# Reading a minibinder's interface with prefoldin subunit beta

The starting design is a helical minibinder of 72 residues that rests against a helical stretch of its target, prefoldin subunit beta from Candidatus Parvarchaeota. All structures and outcomes here come from computation rather than measurement.

Target sequence: MNKEEEYETLRQQLQLNTAQKQNLQLQYNELKKTLEEVEKTPDSEELYELVGQILIKKDKKTILEGLKDKVDIIEFRLKSVDKALSSDTQKLQELQKELDKSE

Starting design: SIKEVIERTKREVERLRREGKLEFSKEVKKFALRVISKARDDEEAFRIAIREAKSEELKRGAFLFIIANVQQ

The two are predicted to dock like this:
């Protein structure tokens, strides 16, 4: 595989990871906002979770635990994709320098 | 090596998903979520799971859980 093919493969991978980060960031923002709204809900309020097409009554503590678990997973995914983006960006910069020297 | 274990785990998750057999017990989920909360990336998560798992089943289950939730 030549350097130009390697560059294009890595560029496509970086584009995919960037799109995934943007999607994860949106999900994270939604979860954090949902978590804040649930925390503000009075303990006396009956809460329901939509599971498929069925509403299942759940207490506030259970809902908060589930939301916090999802936040932990998304934060982990964001850290992982950030590491991949940083690595891929560095590799692309190295390849760009090599390609520039060839011309 | 940790990177080798991660790569094998990725292939196993892909296979189990195709077969519809990717499931996690409550015990595995609880352990894996605790590991994830401490870790900064996949390699650290796998190292924590290796260090802290009290059984081979928990360790393997955590590996699968971590990868399955990163690659969605």
């Amino acid at each position: 595989m030549n350097k130009e093919e390697e560059y294009e493969t890595l560029r496509q991978q970086l584009q995919l990871n960037t799109a995934q980060k943007q999607n994860l960031q949106l999900q994270y923002n939604e979860l954090k906002k949902t978590l804040e709204e649930v925390e503000k809900t009075p303990d006396s309020e009956e809460l329901y979770e939509l599971v498929g097409q069925i509403l299942i009554k759940k207490d506030k503590k259970t809902i908060l635990e589930g939301l916090k678990d999802k936040v932990d997973i998304i934060e982990f995914r964001l850290k992982s994709v950030d590491k991949a983006l940083s690595s891929d960006t560095q590799k692309l910069q190295e390849l760009q320098k090599e390609l520039d020297k060839s011309e | 090596s940790i990177k080798e274990v991660i790569e094998r785990t990725k292939r196993e998750v892909e296979r189990l998903r195709r077969e519809g057999k990717l499931e996690f017990s409550k015990e595995v989920k609880k352990f894996a979520l605790r590991v994830i909360s401490k870790a900064r990336d996949d390699e650290e998560a796998f190292r924590i799971a290796i260090r802290e798992a009290k059984s081979e089943e928990l360790k393997r289950g955590a590996f699968l859980f971590i990868i399955a939730n990163v690659q969605q």

From the binder's second helix, L33 lies against target D69 and I73, and I36 against target F76. Binder A45 in the third helix and V70 in the fourth also meet F76, while the fourth helix's F65 and N69 rest on I73. In a loop, binder D41 forms a salt bridge with target K83.

## L33Q and V70E

What happens when the binder takes L33Q and V70E together? It comes out far behind in the prediction, with no reliable placement on the target. Both swaps put polar groups where hydrocarbon covered target I73 and F76, which probably suits that greasy surface poorly.

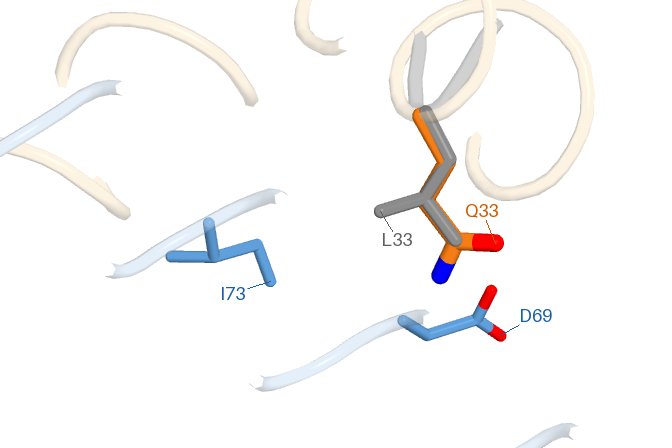
L33Q laid onto the earlier pose, with the old side chain gray, the new one orange, and target D69 and I73 blue. Here and below, any dashes link polar atoms that lie close in one sampled model; the text follows the consensus of the predictions, so the two can differ.

## I36L and N69L

How does the starting design fare with I36L and N69L? It is predicted to bind worse. The old residues touched target F76 and I73, respectively. Leucine seems a reasonable partner for either, but the variant's pose is too uncertain to explain the result.

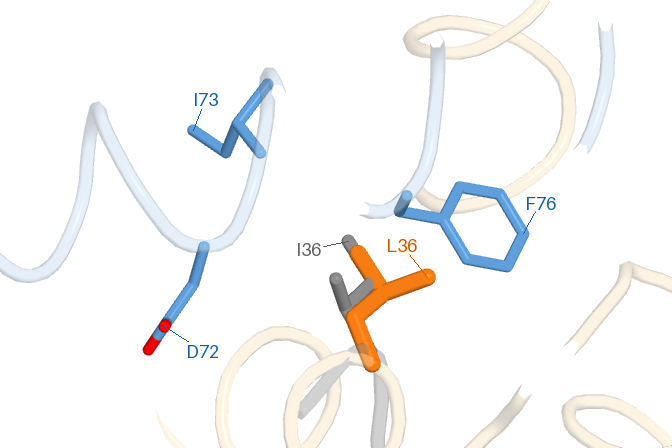
I36L with target D72, I73 and F76.

## L33F and Q72N

What do L33F and Q72N, the latter at the binder's tail, do together? They make a poorer predicted binder, with no dependable pose. Binder Q72 only grazed target R77, whereas L33 sat against target D69 and I73. A ring may crowd that spot, though this trial cannot separate the swaps.

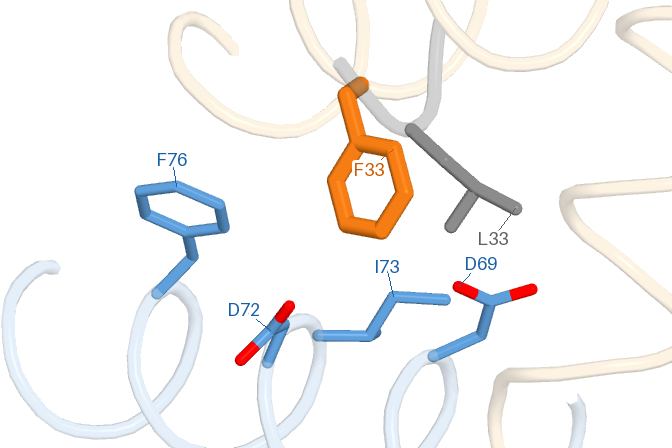
L33F with target D69, D72, I73 and F76.

## I36L and D42L

What if I36L is paired with D42L in the third helix? This variant comes out far ahead in the prediction and becomes the best design so far, so both swaps carry forward.

Binder L36 keeps the contact with target F76. Backbone hydrogen bonds now link binder L36, S37 and A39 to target K79, and binder K29 gains a salt bridge with target D69. Binder L42 only brushes F76, much as the aspartate did. The pair may seat the second helix better, but neither swap can take the credit alone.

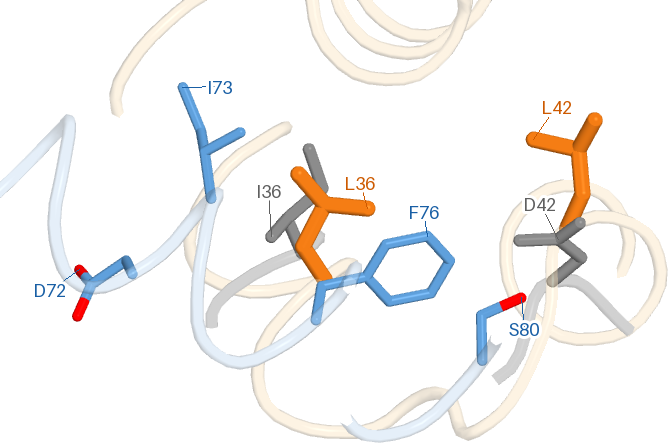
I36L and D42L with target D72, I73, F76 and S80.

## K29R and V70D

How does this new design respond to K29R and V70D? It is predicted to bind far more weakly, and its placement becomes uncertain. Arginine keeps the charge that paired with target D69, but aspartate puts a charge where valine touched target F76 and R77. Losing that nonpolar contact is a plausible, unproven cause.

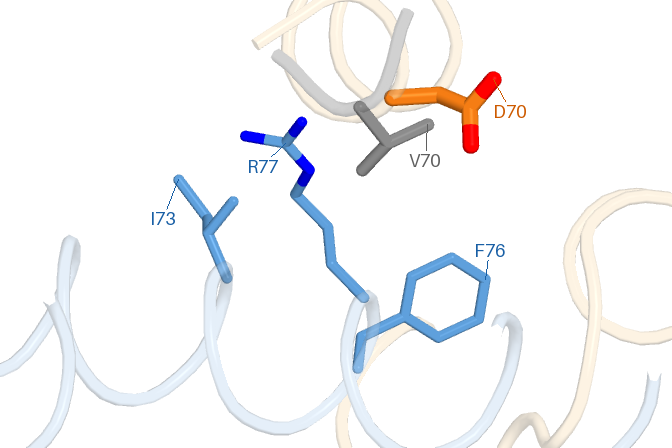
V70D laid onto the earlier pose, with target I73, F76 and R77.

## D41N

What does the loop swap D41N do by itself? It is predicted to be very harmful. The salt bridge to target K83 disappears, and asparagine merely skims target F76, S80 and K83. Since the two side chains are similar in size, the missing charge is the likely reason.

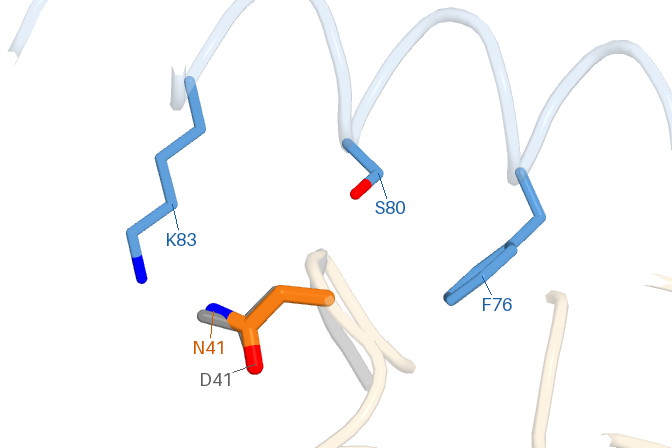
D41N with target F76, S80 and K83.

## D41V and N69W

Where do D41V and N69W leave the binder? It comes out far behind the best design so far in the prediction, without a trustworthy pose. Valine cannot form the salt bridge to target K83, and tryptophan may be too large for asparagine's place against target I73.

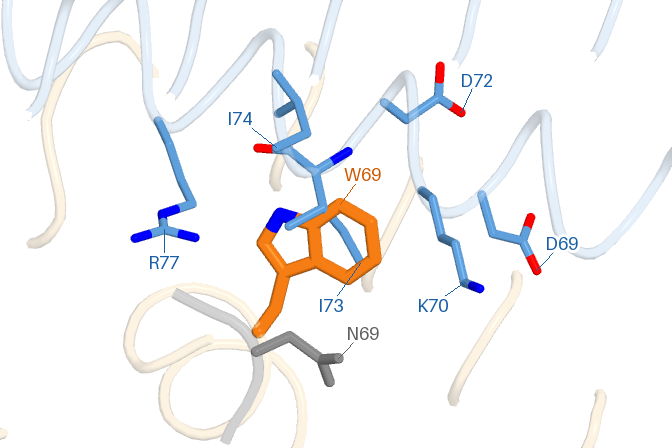
N69W laid onto the earlier pose, with target D69, K70, D72, I73, I74 and R77.

## L36Y and R40D

What follows from combining L36Y with the loop swap R40D? The result is a much poorer predicted binder. Binder R40 sat near the like charge of target K83, while D40 finds no lasting partner. The tyrosine touches target F76, K79, S80 and K83 and hydrogen-bonds with the last two, but the binder sits differently. The new contacts apparently do not make up for the old arrangement.

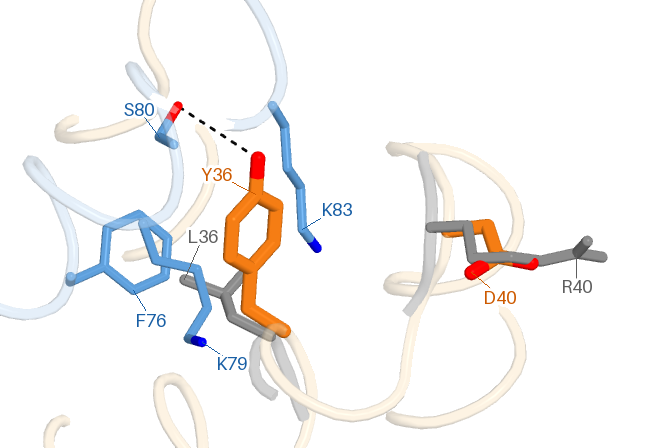
L36Y and R40D, with the old binder laid onto the new pose beside target F76, K79, S80 and K83.

## S37A and L42Y

How do S37A, in the second helix, and L42Y fare? Together they are predicted to bind much worse. Binder A37 retains the backbone hydrogen bond to target K79, and binder Y42 and A45 settle against target F76, while binder N69 leaves target I73. This exchange does not clearly explain so large a drop.

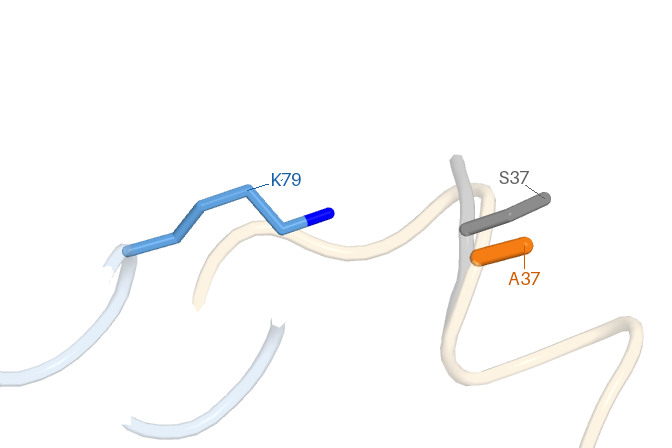
S37A with target K79.

## L36Y

What does L36Y do alone? It comes out far behind in the prediction. Tyrosine again reaches beyond target F76 to K79, S80 and K83, hydrogen-bonding to S80, but the pose changes and leucine's backbone bond to K79 is gone. The larger side chain seems sufficient to unsettle the fit without R40D.

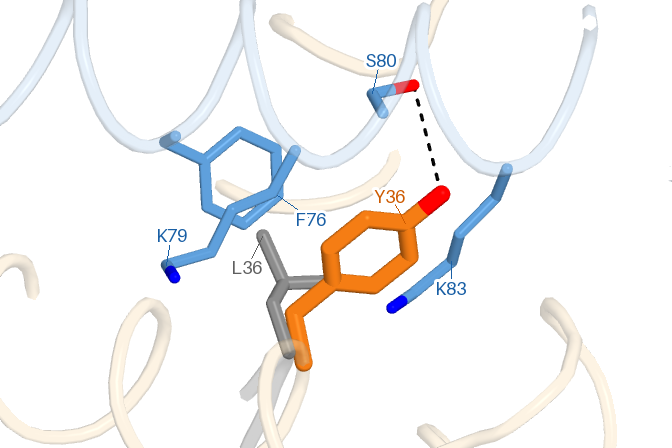
L36Y, with the old binder laid onto the new pose beside target F76, K79, S80 and K83.

## L36F and N69H

And L36F together with N69H? This variant is predicted to bind far more weakly, and no convincing pose emerges. Rings replace the side chains that met target F76 and I73. Excess bulk at binder position 36 would agree with the tyrosine trials, although histidine may contribute.

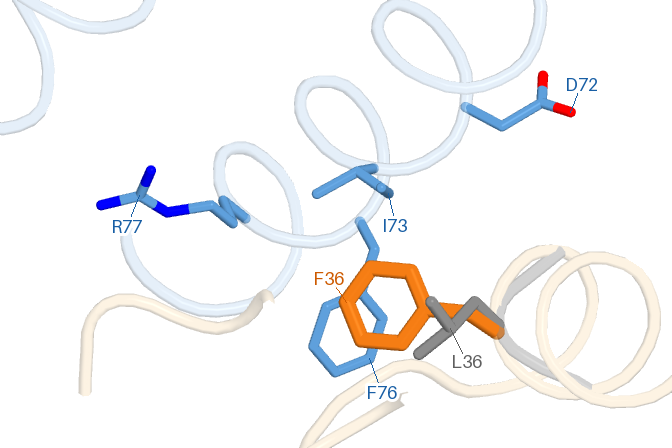
L36F laid onto the earlier pose, with target D72, I73, F76 and R77.

## L36Q and R40E

What is the effect of L36Q with R40E? The pair is predicted to be harmful. Glutamine still meets target F76, and glutamate removes the like charge near target K83 but hardly reaches target K79.

Binder A45 and I66 gain contact with F76 as binder A39 loses it, and binder N69 hydrogen-bonds to the backbone of target I73. However, binder positions 36 and 37 lose their backbone bonds to K79, and binder K29 loses its salt bridge to target D69. These losses may outweigh the gains.

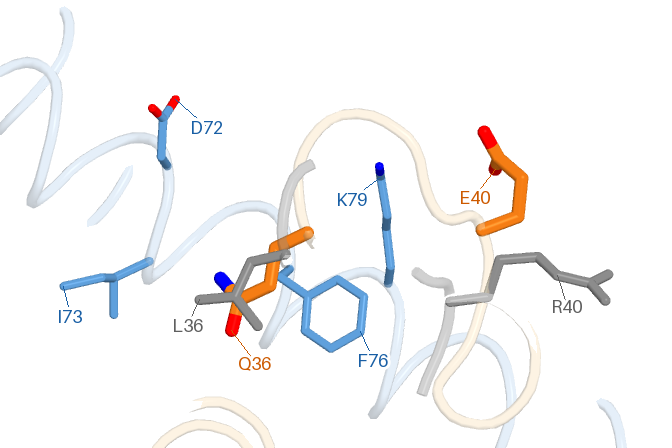
L36Q and R40E with target D72, I73, F76 and K79.

## S37R

What does S37R do in the second helix? The binder is predicted to bind more tightly, and this becomes the best design so far, with R37 carried forward. Arginine keeps the backbone hydrogen bond to target K79 while lying against target D72 and forming a salt bridge with it. Its length and positive charge appear to recruit a partner that serine left unused.

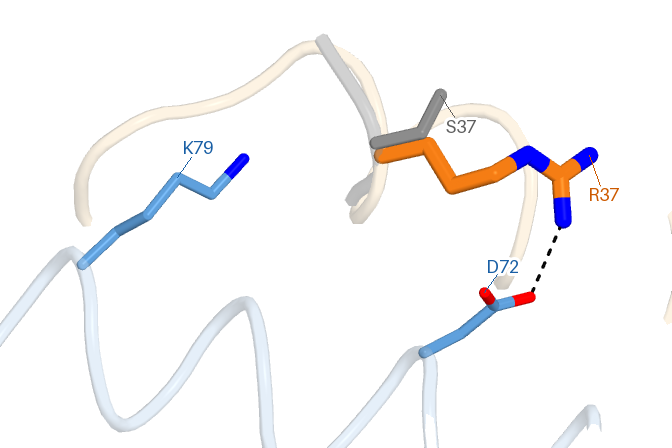
S37R with target D72 and K79.

## N69L

With R37 in place, how does N69L fare alone? It makes a far poorer predicted binder. Leucine still rests on target I73 and adds a backbone hydrogen bond to target R77. Elsewhere, binder K29 loses its salt bridge to target D69, and binder L36 and R37 lose their backbone bonds to target K79. A swap in the fourth helix can apparently disturb the second.

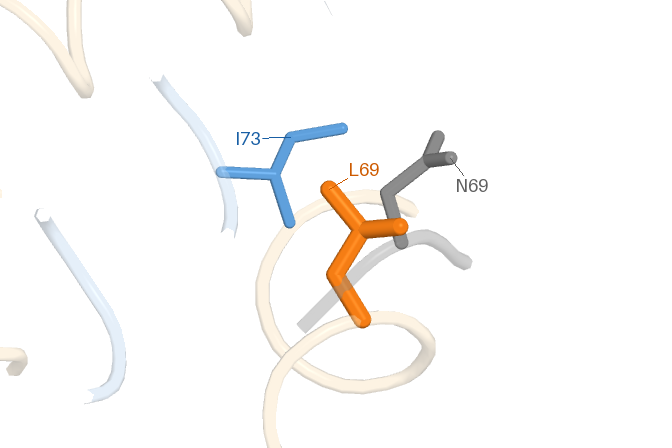
N69L with target I73.

## R37E

What happens when R37E reverses that side chain's charge? The variant is predicted to bind much worse. The backbone bond to target K79 survives, but the packing and salt bridge with target D72 vanish. A neighboring acid probably repels glutamate, which fits the predicted benefit of arginine here.

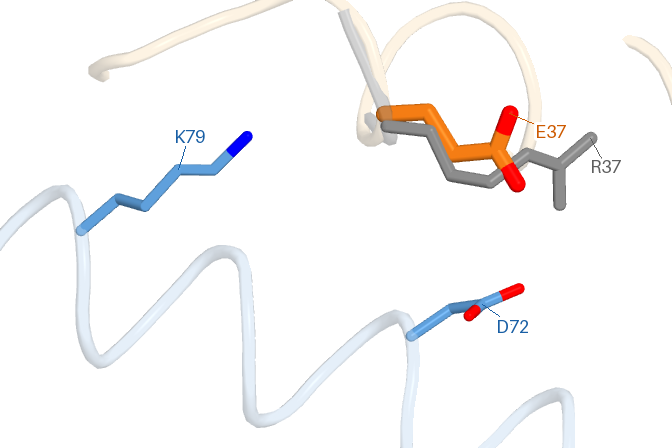
R37E with target D72 and K79.

## V70W

How does the fourth helix take V70W? The design comes out behind in the prediction. Tryptophan keeps valine's contact with target F76 and extends to target R77 and S80, while binder A45 also gains contact with F76. These added contacts do not explain the decline.

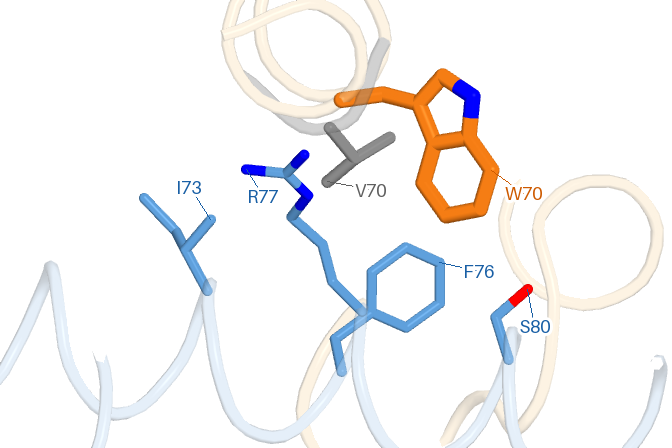
V70W with target I73, F76 and R77.

## D41F and N69I

What comes of D41F with N69I? The combination is predicted to be very harmful, leaving the binder's position unresolved. Phenylalanine has no charge to offer target K83, and isoleucine reshapes the side chain facing target I73. Earlier single swaps at both positions suggest that either could contribute.

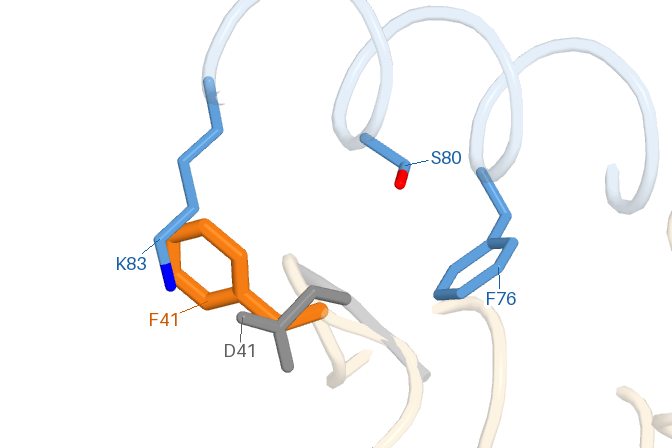
D41F laid onto the earlier pose, with target F76, S80 and K83.

## D41W

How does D41W compare with the best design so far? It is predicted to bind more weakly. Tryptophan still lies against target K83 but cannot form the salt bridge. As with D41N, the loss of negative charge is the likely cost.

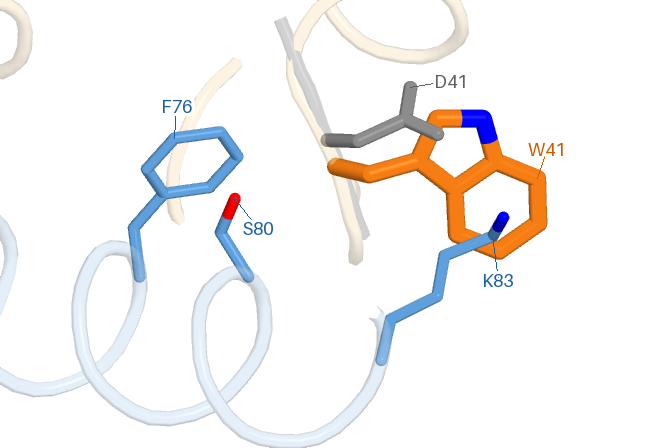
D41W with target F76, S80 and K83.

## The design with I36L, S37R and D42L

The best design overall carries I36L, S37R and D42L, and it comes out far ahead of the start in the prediction, with a confidently modelled interface.

Final design: SIKEVIERTKREVERLRREGKLEFSKEVKKFALRVLRKARDLEEAFRIAIREAKSEELKRGAFLFIIANVQQ

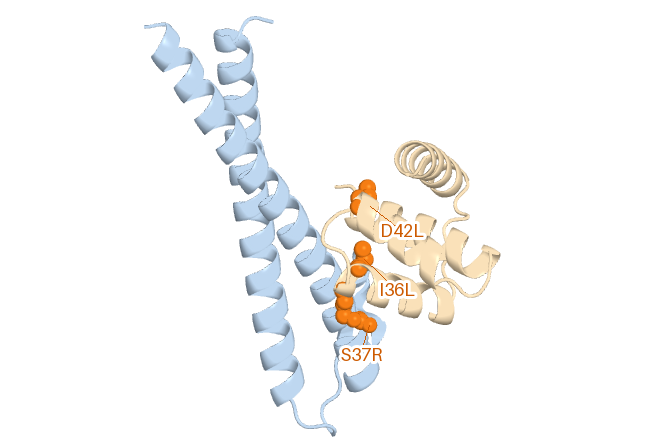
The whole final complex, with the target pale blue, the binder pale orange, and side chains that differ from the start as orange spheres.

## What this target wants from a binder

The predictions favor a largely nonpolar center, with binder L33 and F65 on target I73, and binder L36, A39 and V70 on target F76. Asparagine is preferred at binder position 69, even though it too faces I73. Leucine at binder position 42 belongs to the favored design, but its separate contribution is unknown.

Around that center, the favored design matches charges: binder K29 with target D69, binder R37 with target D72, and binder D41 with target K83. Single swaps support the last two pairings. It also keeps backbone hydrogen bonds from binder positions 36, 37 and 39 to target K79.

The predictions disfavor tyrosine at binder position 36, an acid at 37, loss of the acid at 41, leucine at 69 and tryptophan at 70. Paired swaps also suggest avoiding glutamine or phenylalanine at 33 and 36, and acids at 70. Overall, they favor side chains that preserve the binder's seating and complement nearby charges over those that simply touch more of the target.